# Minibinder mutants against a bacterial molybdenum cofactor biosynthesis protein

The target is a bacterial molybdenum cofactor biosynthesis protein.

Target sequence: MKNLHIEWKHYEKDGTTCERCGDTGQSLKQAVEKLRGELAGRNIGLTFTETILSEQDIPVSNSILFNGAPLETLIPGAKTSENHCRSCSELTGRETRCRTVEVGNALYEALPEALIRQAALQALGLQAALPVLDEPAEACCSSCA

Starting binder sequence: NLEVTYNYEGDSFIYYVFFRKDGSVLIIDDETGEEFIIPSSLWFDYLLYHGRYQYRLRRRRRQ

Predicted structure:
Amino acid sequence: MKNLHIEWKHYEKDGTTCERCGDTGQSLKQAVEKLRGELAGRNIGLTFTETILSEQDIPVSNSILFNGAPLETLIPGAKTSENHCRSCSELTGRETRCRTVEVGNALYEALPEALIRQAALQALGLQAALPVLDEPAEACCSSCA
Amino acid sequence: NLEVTYNYEGDSFIYYVFFRKDGSVLIIDDETGEEFIIPSSLWFDYLLYHGRYQYRLRRRRRQ
């Protein structure tokens, strides 16, 4: 009865995606493989859609939705921003800014597997018994004791 | 099983993905019914490549 639908929207030009989206795609592969096994044991269906965007839609490129909810709405403290993207600028031939996600002090130009999995579990109401302690090795919050 | 949709330039390609116990993956192309058996580590990259390849084939074979 319960289902998780993941949609990944990203820009490509002539079959080539920017470096950030390429890295996010690899994170999605790993997340989907783990989620498939985990959700099958709980009788939760999984579907995945990759949607290729045109150049005019670059501002929403590298977006991931979980049952229609954007990742940044599912991760506490997450917000979107943008910055200069050399890889997309090379694809378009002009100065191009790409979408980013900020979580606390961490800036994500490409979305890591752990964040994708966290959002997926949040969308299903299955956040693990472990607290939301996503510590990248480099970005431990010093004010959290 | 898993249903994967690839949307590219106004076309959609749907694949059904069945993960088998022997470590292989069976992929069925919804449009043609063709079946592909590949290692589980490659299924994601294969579908991304295959969807783009099928789109180019459809454009070339306009008869």
């Amino acid at each position: 009865m319960k289902n998780l639908h993941i949609e990944w929207k990203h820009y490509e030009k002539d079959g080539t995606t920017c470096e950030r989206c390429g890295d996010t795609g690899q994170s999605l592969k790993q997340a989907v493989e783990k989620l498939r096994g985990e959700l099958a044991g709980r009788n939760i269906g999984l579907t995945f859609t990759e949607t290729i965007l045109s150049e005019q839609d670059i501002p929403v490129s590298n977006s991931i939705l979980f049952n229609g909810a954007p990742l940044e709405t599912l991760i506490p403290g997450a917000k979107t921003s943008e910055n200069h993207c050399r890889s997309c600028s090379e694809l378009t031939g002009r100065e191009t800014r790409c979408r980013t996600v900020e979580v606390g002090n961490a800036l994500y130009e490409a979305l890591p597997e752990a964040l994708i999995r966290q959002a997926a579990l949040q969308a299903l109401g299955l956040q693990a018994a472990l607290p939301v302690l996503d510590e990248p090795a480099e970005a431990c919050c010093s004010s959290c004791a | 099983n898993l249903e994967v949709t690839y949307n590219y330039e106004g076309d959609s390609f749907i694949y059904y993905v069945f993960f088998r116990k022997d470590g292989s993956v069976l992929i069925i192309d919804d449009e043609t019914g063709e079946e592909f058996i590949i290692p589980s580590s490659l299924w994601f990259d294969y579908l991304l490549y295959h969807g783009r390849y099928q789109y180019r084939l459809r454009r070339r074979r306009r008869q």

All structures and mutation effects described here come from computation and not from experiment.

## F19D

F19D likely leaves complex formation unaffected. Phe19, on the binder's second strand, lies against target Arg36, and aspartate replaces that packing with a salt bridge to the same residue. Arginine can partner either an aromatic ring or a carboxylate, and here the exchange appears roughly even. The starting design remains the running best.

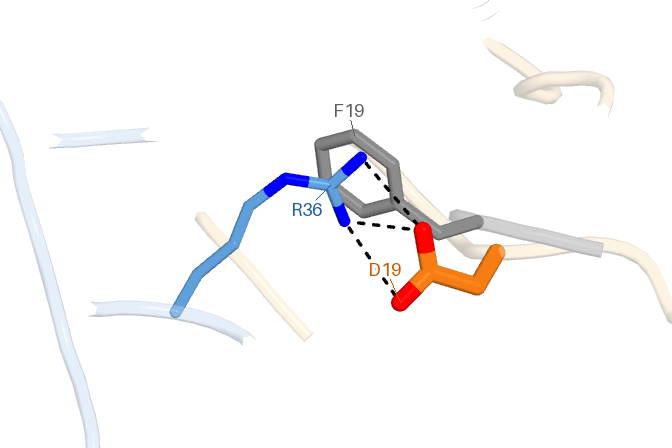
F19D beside target Arg36, with the old side chain in gray, the new one in orange and the target in blue. The close-ups each come from a single predicted structure, whose polar contacts are dashed; a bond that most other predictions lack is treated as absent in the text.

## S41D

The computed ranking places S41D level with the running best, so it is not kept. Ser41, in the binder's helix, hydrogen bonds to target Lys29 through its backbone. Aspartate preserves that bond but gains no salt bridge to the lysine. Elsewhere, binder Arg52 loses its salt bridge to target Glu50, at no evident net cost.

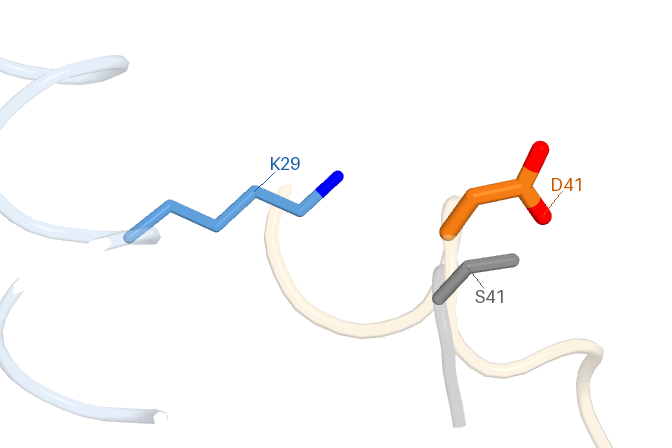
S41D with target Lys29.

## S41K

Incorporating S41K is not expected to alter affinity. Lysine brings the opposite charge from aspartate, yet makes the same backbone hydrogen bond to target Lys29, which suggests that the side chain matters little here. Ser41 stays.

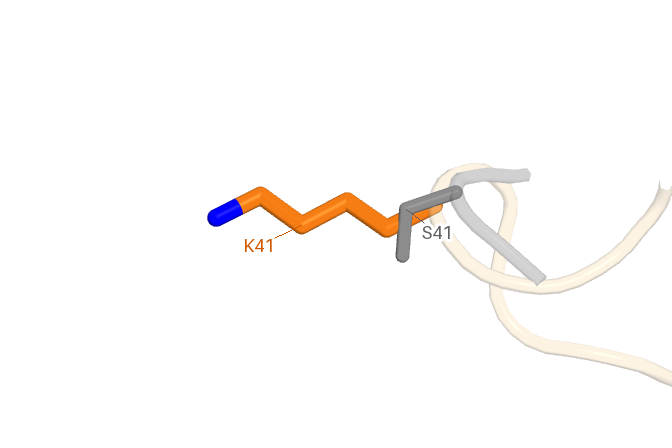
Close-up of S41K on the binder.

## F19W

Predicted binding improves after F19W. Like phenylalanine, tryptophan rests against target Arg36. Its larger ring may cover more of the arginine, but the partner is unchanged and the contacts alone do not explain the gain. This mutant becomes the running best.

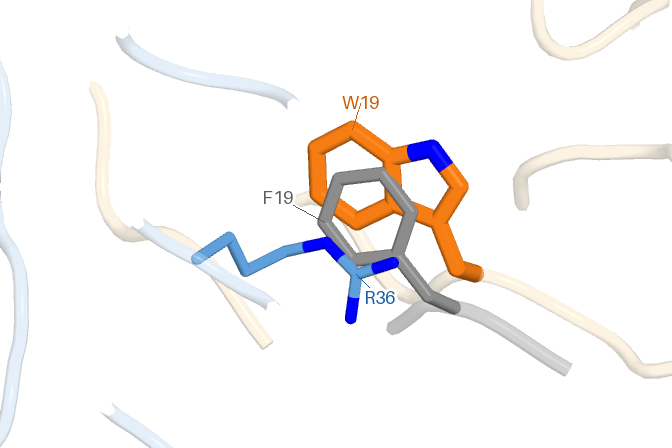
F19W next to target Arg36.

## L48R

L48R makes the design a much stronger binder in the predictions. Leu48, on the binder's helix, sets a nonpolar side chain against target Glu50. Arginine retains that contact, reaches target Trp8 and forms salt bridges with both Glu12 and Glu50. The large gain probably comes from giving these two acidic residues a long, positively charged partner. L48R is carried forward with F19W.

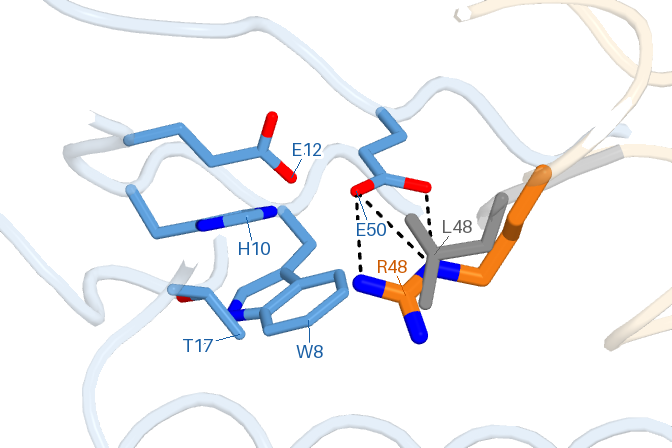
L48R among target Trp8, His10, Glu12, Thr17 and Glu50.

## F44W

F44W likely has little effect on complex formation. Phe44, in the binder's helix, sits against Gly25 and Lys29 of the target's helix and Phe48 of its strand. Tryptophan also reaches target Trp8 and Leu28, but binder Ser41 loses its backbone hydrogen bond to Lys29. The added packing may be offset by the cost of accommodating a bigger ring. The mutation is not adopted.

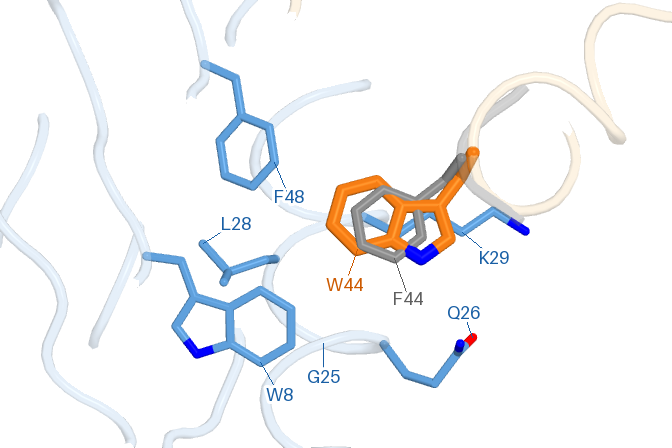
F44W surrounded by target Trp8, Gly25, Gln26, Leu28, Lys29 and Phe48.

## N7Q

Modelling N7Q against the target puts it on a par with the running best. Asn7, on the binder's first strand, pairs backbone to backbone with target Glu50 and Ile52, and both touches and hydrogen bonds to Thr51. The longer glutamine loses only the hydrogen bond to Thr51, so that bond seems dispensable. Asn7 is retained.

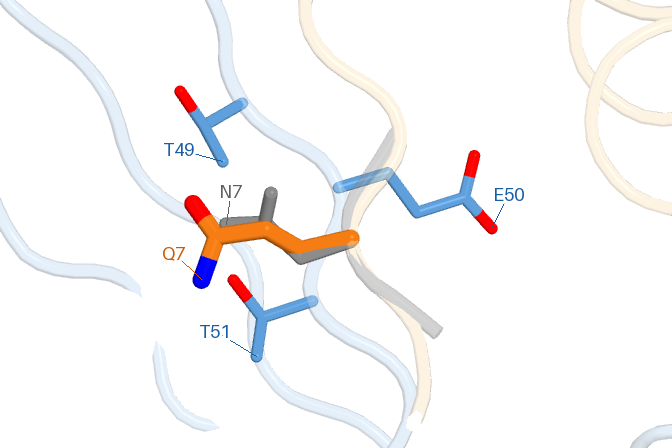
N7Q alongside target Thr49, Glu50 and Thr51.

## S41A

Introducing S41A is predicted to leave affinity about where it is. Alanine removes the serine hydroxyl, but the hydrogen bond to target Lys29 uses the binder's main chain and survives. The running best is unchanged.

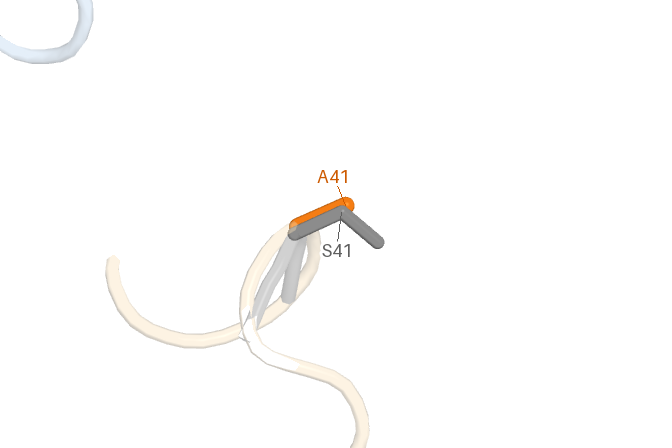
Close-up of the binder's S41A mutation.

## F44M

Modelled binding of the target improves with F44M. Methionine keeps the contacts with target Gly25, Lys29 and Phe48 and adds Leu28, while the binder's neighboring Trp43 now meets target Phe48.

Reaching Leu28 is unlikely to be the whole reason, because tryptophan reaches it too without a gain. A slender, flexible side chain may fit better between the target's helix and strand, letting Trp43 settle in without disturbing the Ser41 hydrogen bond. F44M joins F19W and L48R in the running best.

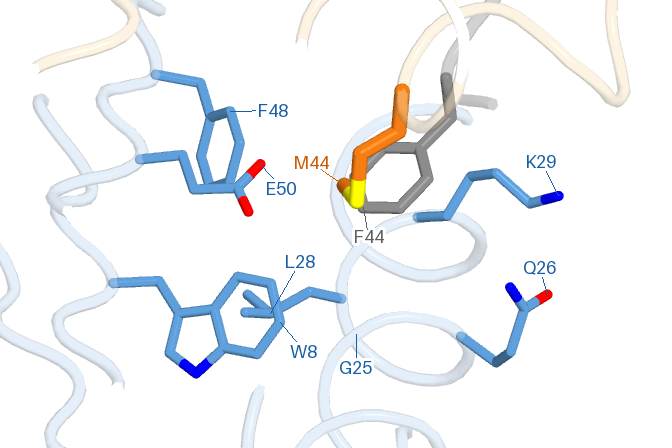
F44M with target Trp8, Gly25, Gln26, Leu28, Lys29, Phe48 and Glu50.

## L2Y

L2Y leaves the design a far weaker binder by prediction. Leu2, at the start of the binder's first strand, nestles against target Val32, Leu46, Thr47 and Phe48. Tyrosine manages only a glancing contact with Leu46, and binder Trp43 also loses its packing against target Glu33. The rigid ring with its polar tip probably cannot fit this largely hydrophobic site. Leu2 stays.

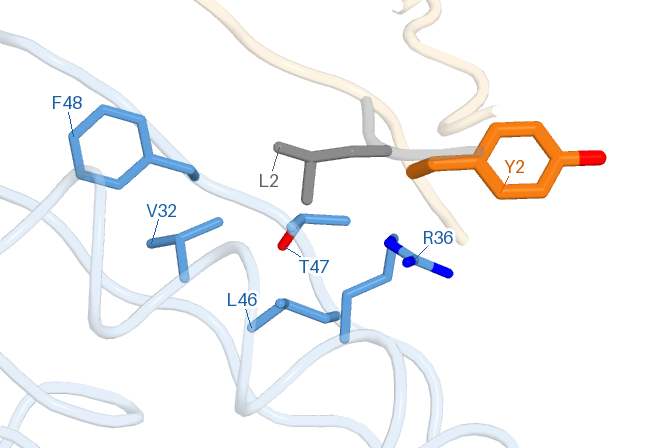
L2Y near target Val32, Arg36, Leu46, Thr47 and Phe48.

## W19F

W19F likely neither favors nor disfavors complex formation. It restores the binder's original phenylalanine, and in this background either ring lies against target Glu33 and Arg36. Tryptophan's earlier advantage is not seen with Arg48 and Met44 present, perhaps because the interface now depends less on this position. Trp19 remains in the running best.

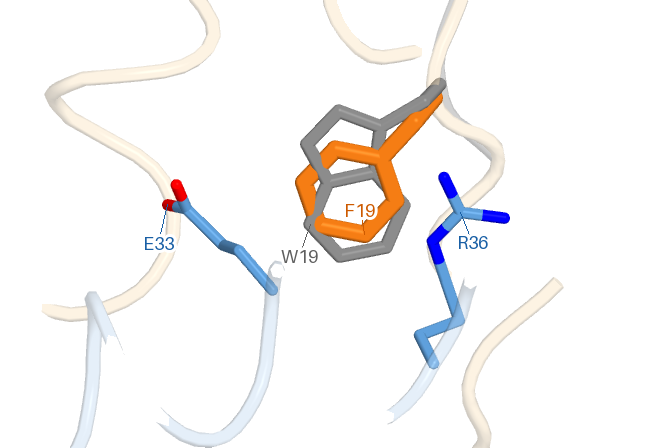
W19F beside target Glu33 and Arg36.

## Y6L

The calculations rank Y6L level with the running best. Tyr6, on the binder's first strand, contacts target Glu50 and Ile52, and leucine reaches both as well. Nonpolar bulk appears sufficient here, with no clear need for the ring or its hydroxyl. Tyr6 is kept.

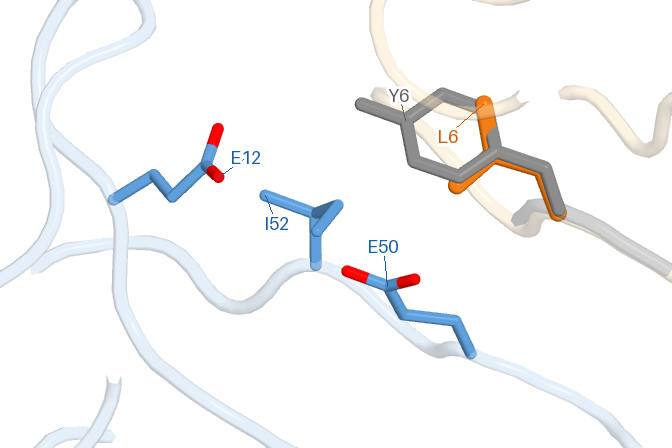
Y6L with target Glu12, Glu50 and Ile52.

## E3T

Incorporating E3T is expected to make little difference to affinity. Binder Glu3 pairs with target Phe48 through the backbone, and threonine does the same. Threonine generally suits strands, but neither that preference nor the loss of a negative charge yields a clear benefit. Glu3 stays.

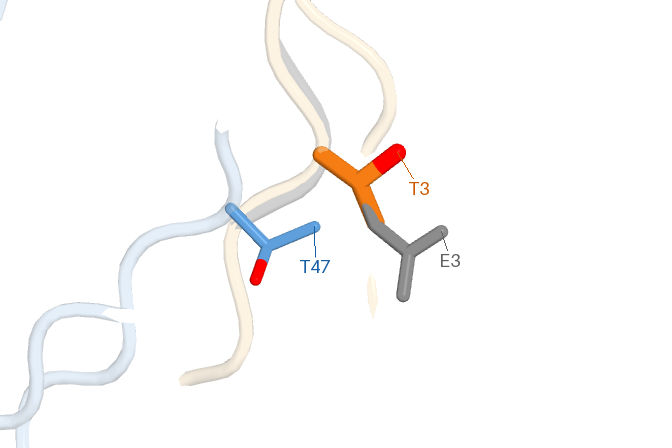
E3T next to target Thr47.

## S41R

Predicted binding remains comparable after S41R. Arginine keeps the backbone hydrogen bond to target Lys29 and gains no contact from its length or charge. It thus behaves like aspartate, lysine and alanine at this binder position, and is not carried forward.

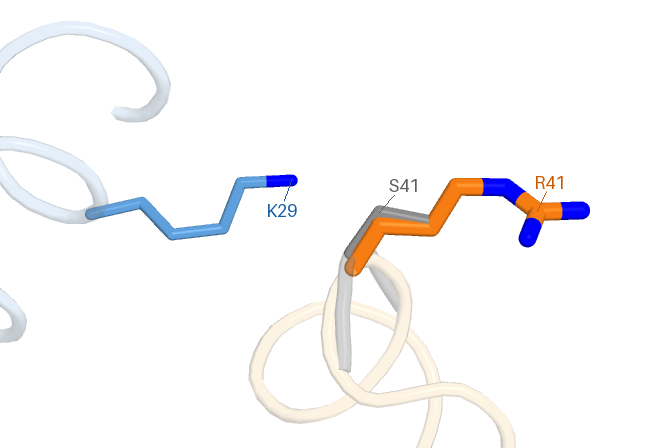
S41R with target Lys29.

## L47I

L47I gives an equally good binder, as modelled. Neither leucine nor its branched isomer isoleucine makes a lasting contact with the target from this position in the binder's helix, which probably explains the neutral result. Leu47 is retained.

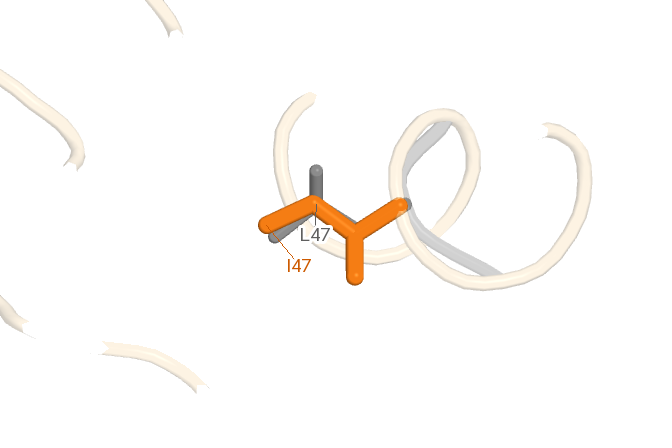
Close-up of L47I on the binder.

## L2M

L2M likely leaves complex formation much as it is. Methionine keeps binder Leu2's contacts with target Val32, Leu46 and Phe48, losing only Thr47. Set beside L2Y, this suggests that the site accepts a nonaromatic, hydrophobic side chain that can reach those three nonpolar residues. The running best keeps Leu2.

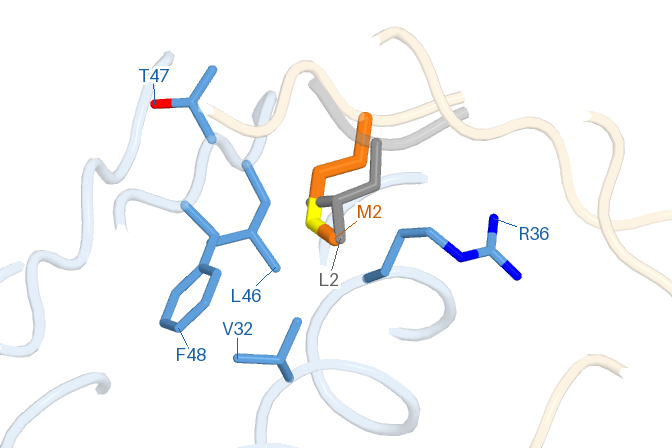
L2M near target Val32, Arg36, Leu46, Thr47 and Phe48.

## The best design: F19W, F44M and L48R

The best design overall carries these three mutations and is predicted to bind far better than the starting design, with a confidently modelled interface.

Final binder sequence: NLEVTYNYEGDSFIYYVFWRKDGSVLIIDDETGEEFIIPSSLWMDYLRYHGRYQYRLRRRRRQ

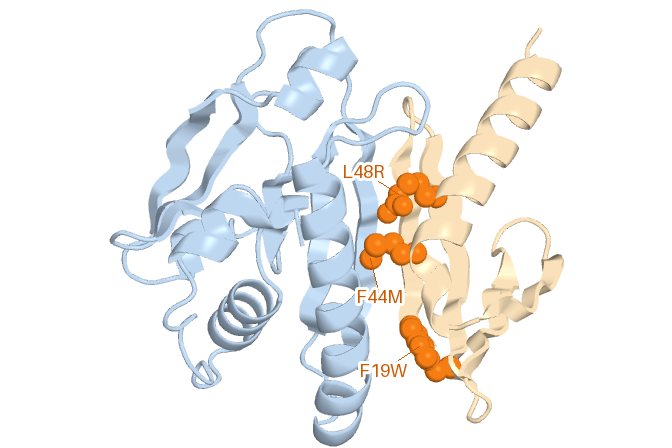
The whole final complex, with the target in pale blue, the binder in pale orange and the side chains that differ from the start as orange spheres.

## What this target wants from a binder

The predictions favor a binder that pairs a strand with the target's strand and lays a helix over the adjoining surface. Binder positions 3, 5 and 7 supply the backbone hydrogen bonds to target Phe48, Glu50 and Ile52, while binder Tyr6 and Tyr8 cover Ile52. The substitutions tried at positions 3, 6 and 7 preserve this arrangement and are tolerated.

On the helix, the clearest preference is for arginine over leucine at position 48, where it bridges target Glu12 and Glu50, with binder Arg52 also engaging Glu12. Position 44 favors flexible, hydrophobic methionine over either aromatic residue tried. Next to it, binder Trp43 contacts target Lys29, Val32, Glu33 and Phe48, although no mutant tests its importance. Position 19 suits an aromatic ring against target Arg36, with tryptophan ahead of phenylalanine only in the starting background.

Position 2 favors leucine or methionine against target Val32, Leu46 and Phe48, and tyrosine there is the clearest thing to avoid. The predictions show little to gain from varying position 41, which contacts the target through its backbone, or from the conservative swap at position 47, which has no steady partner on the target.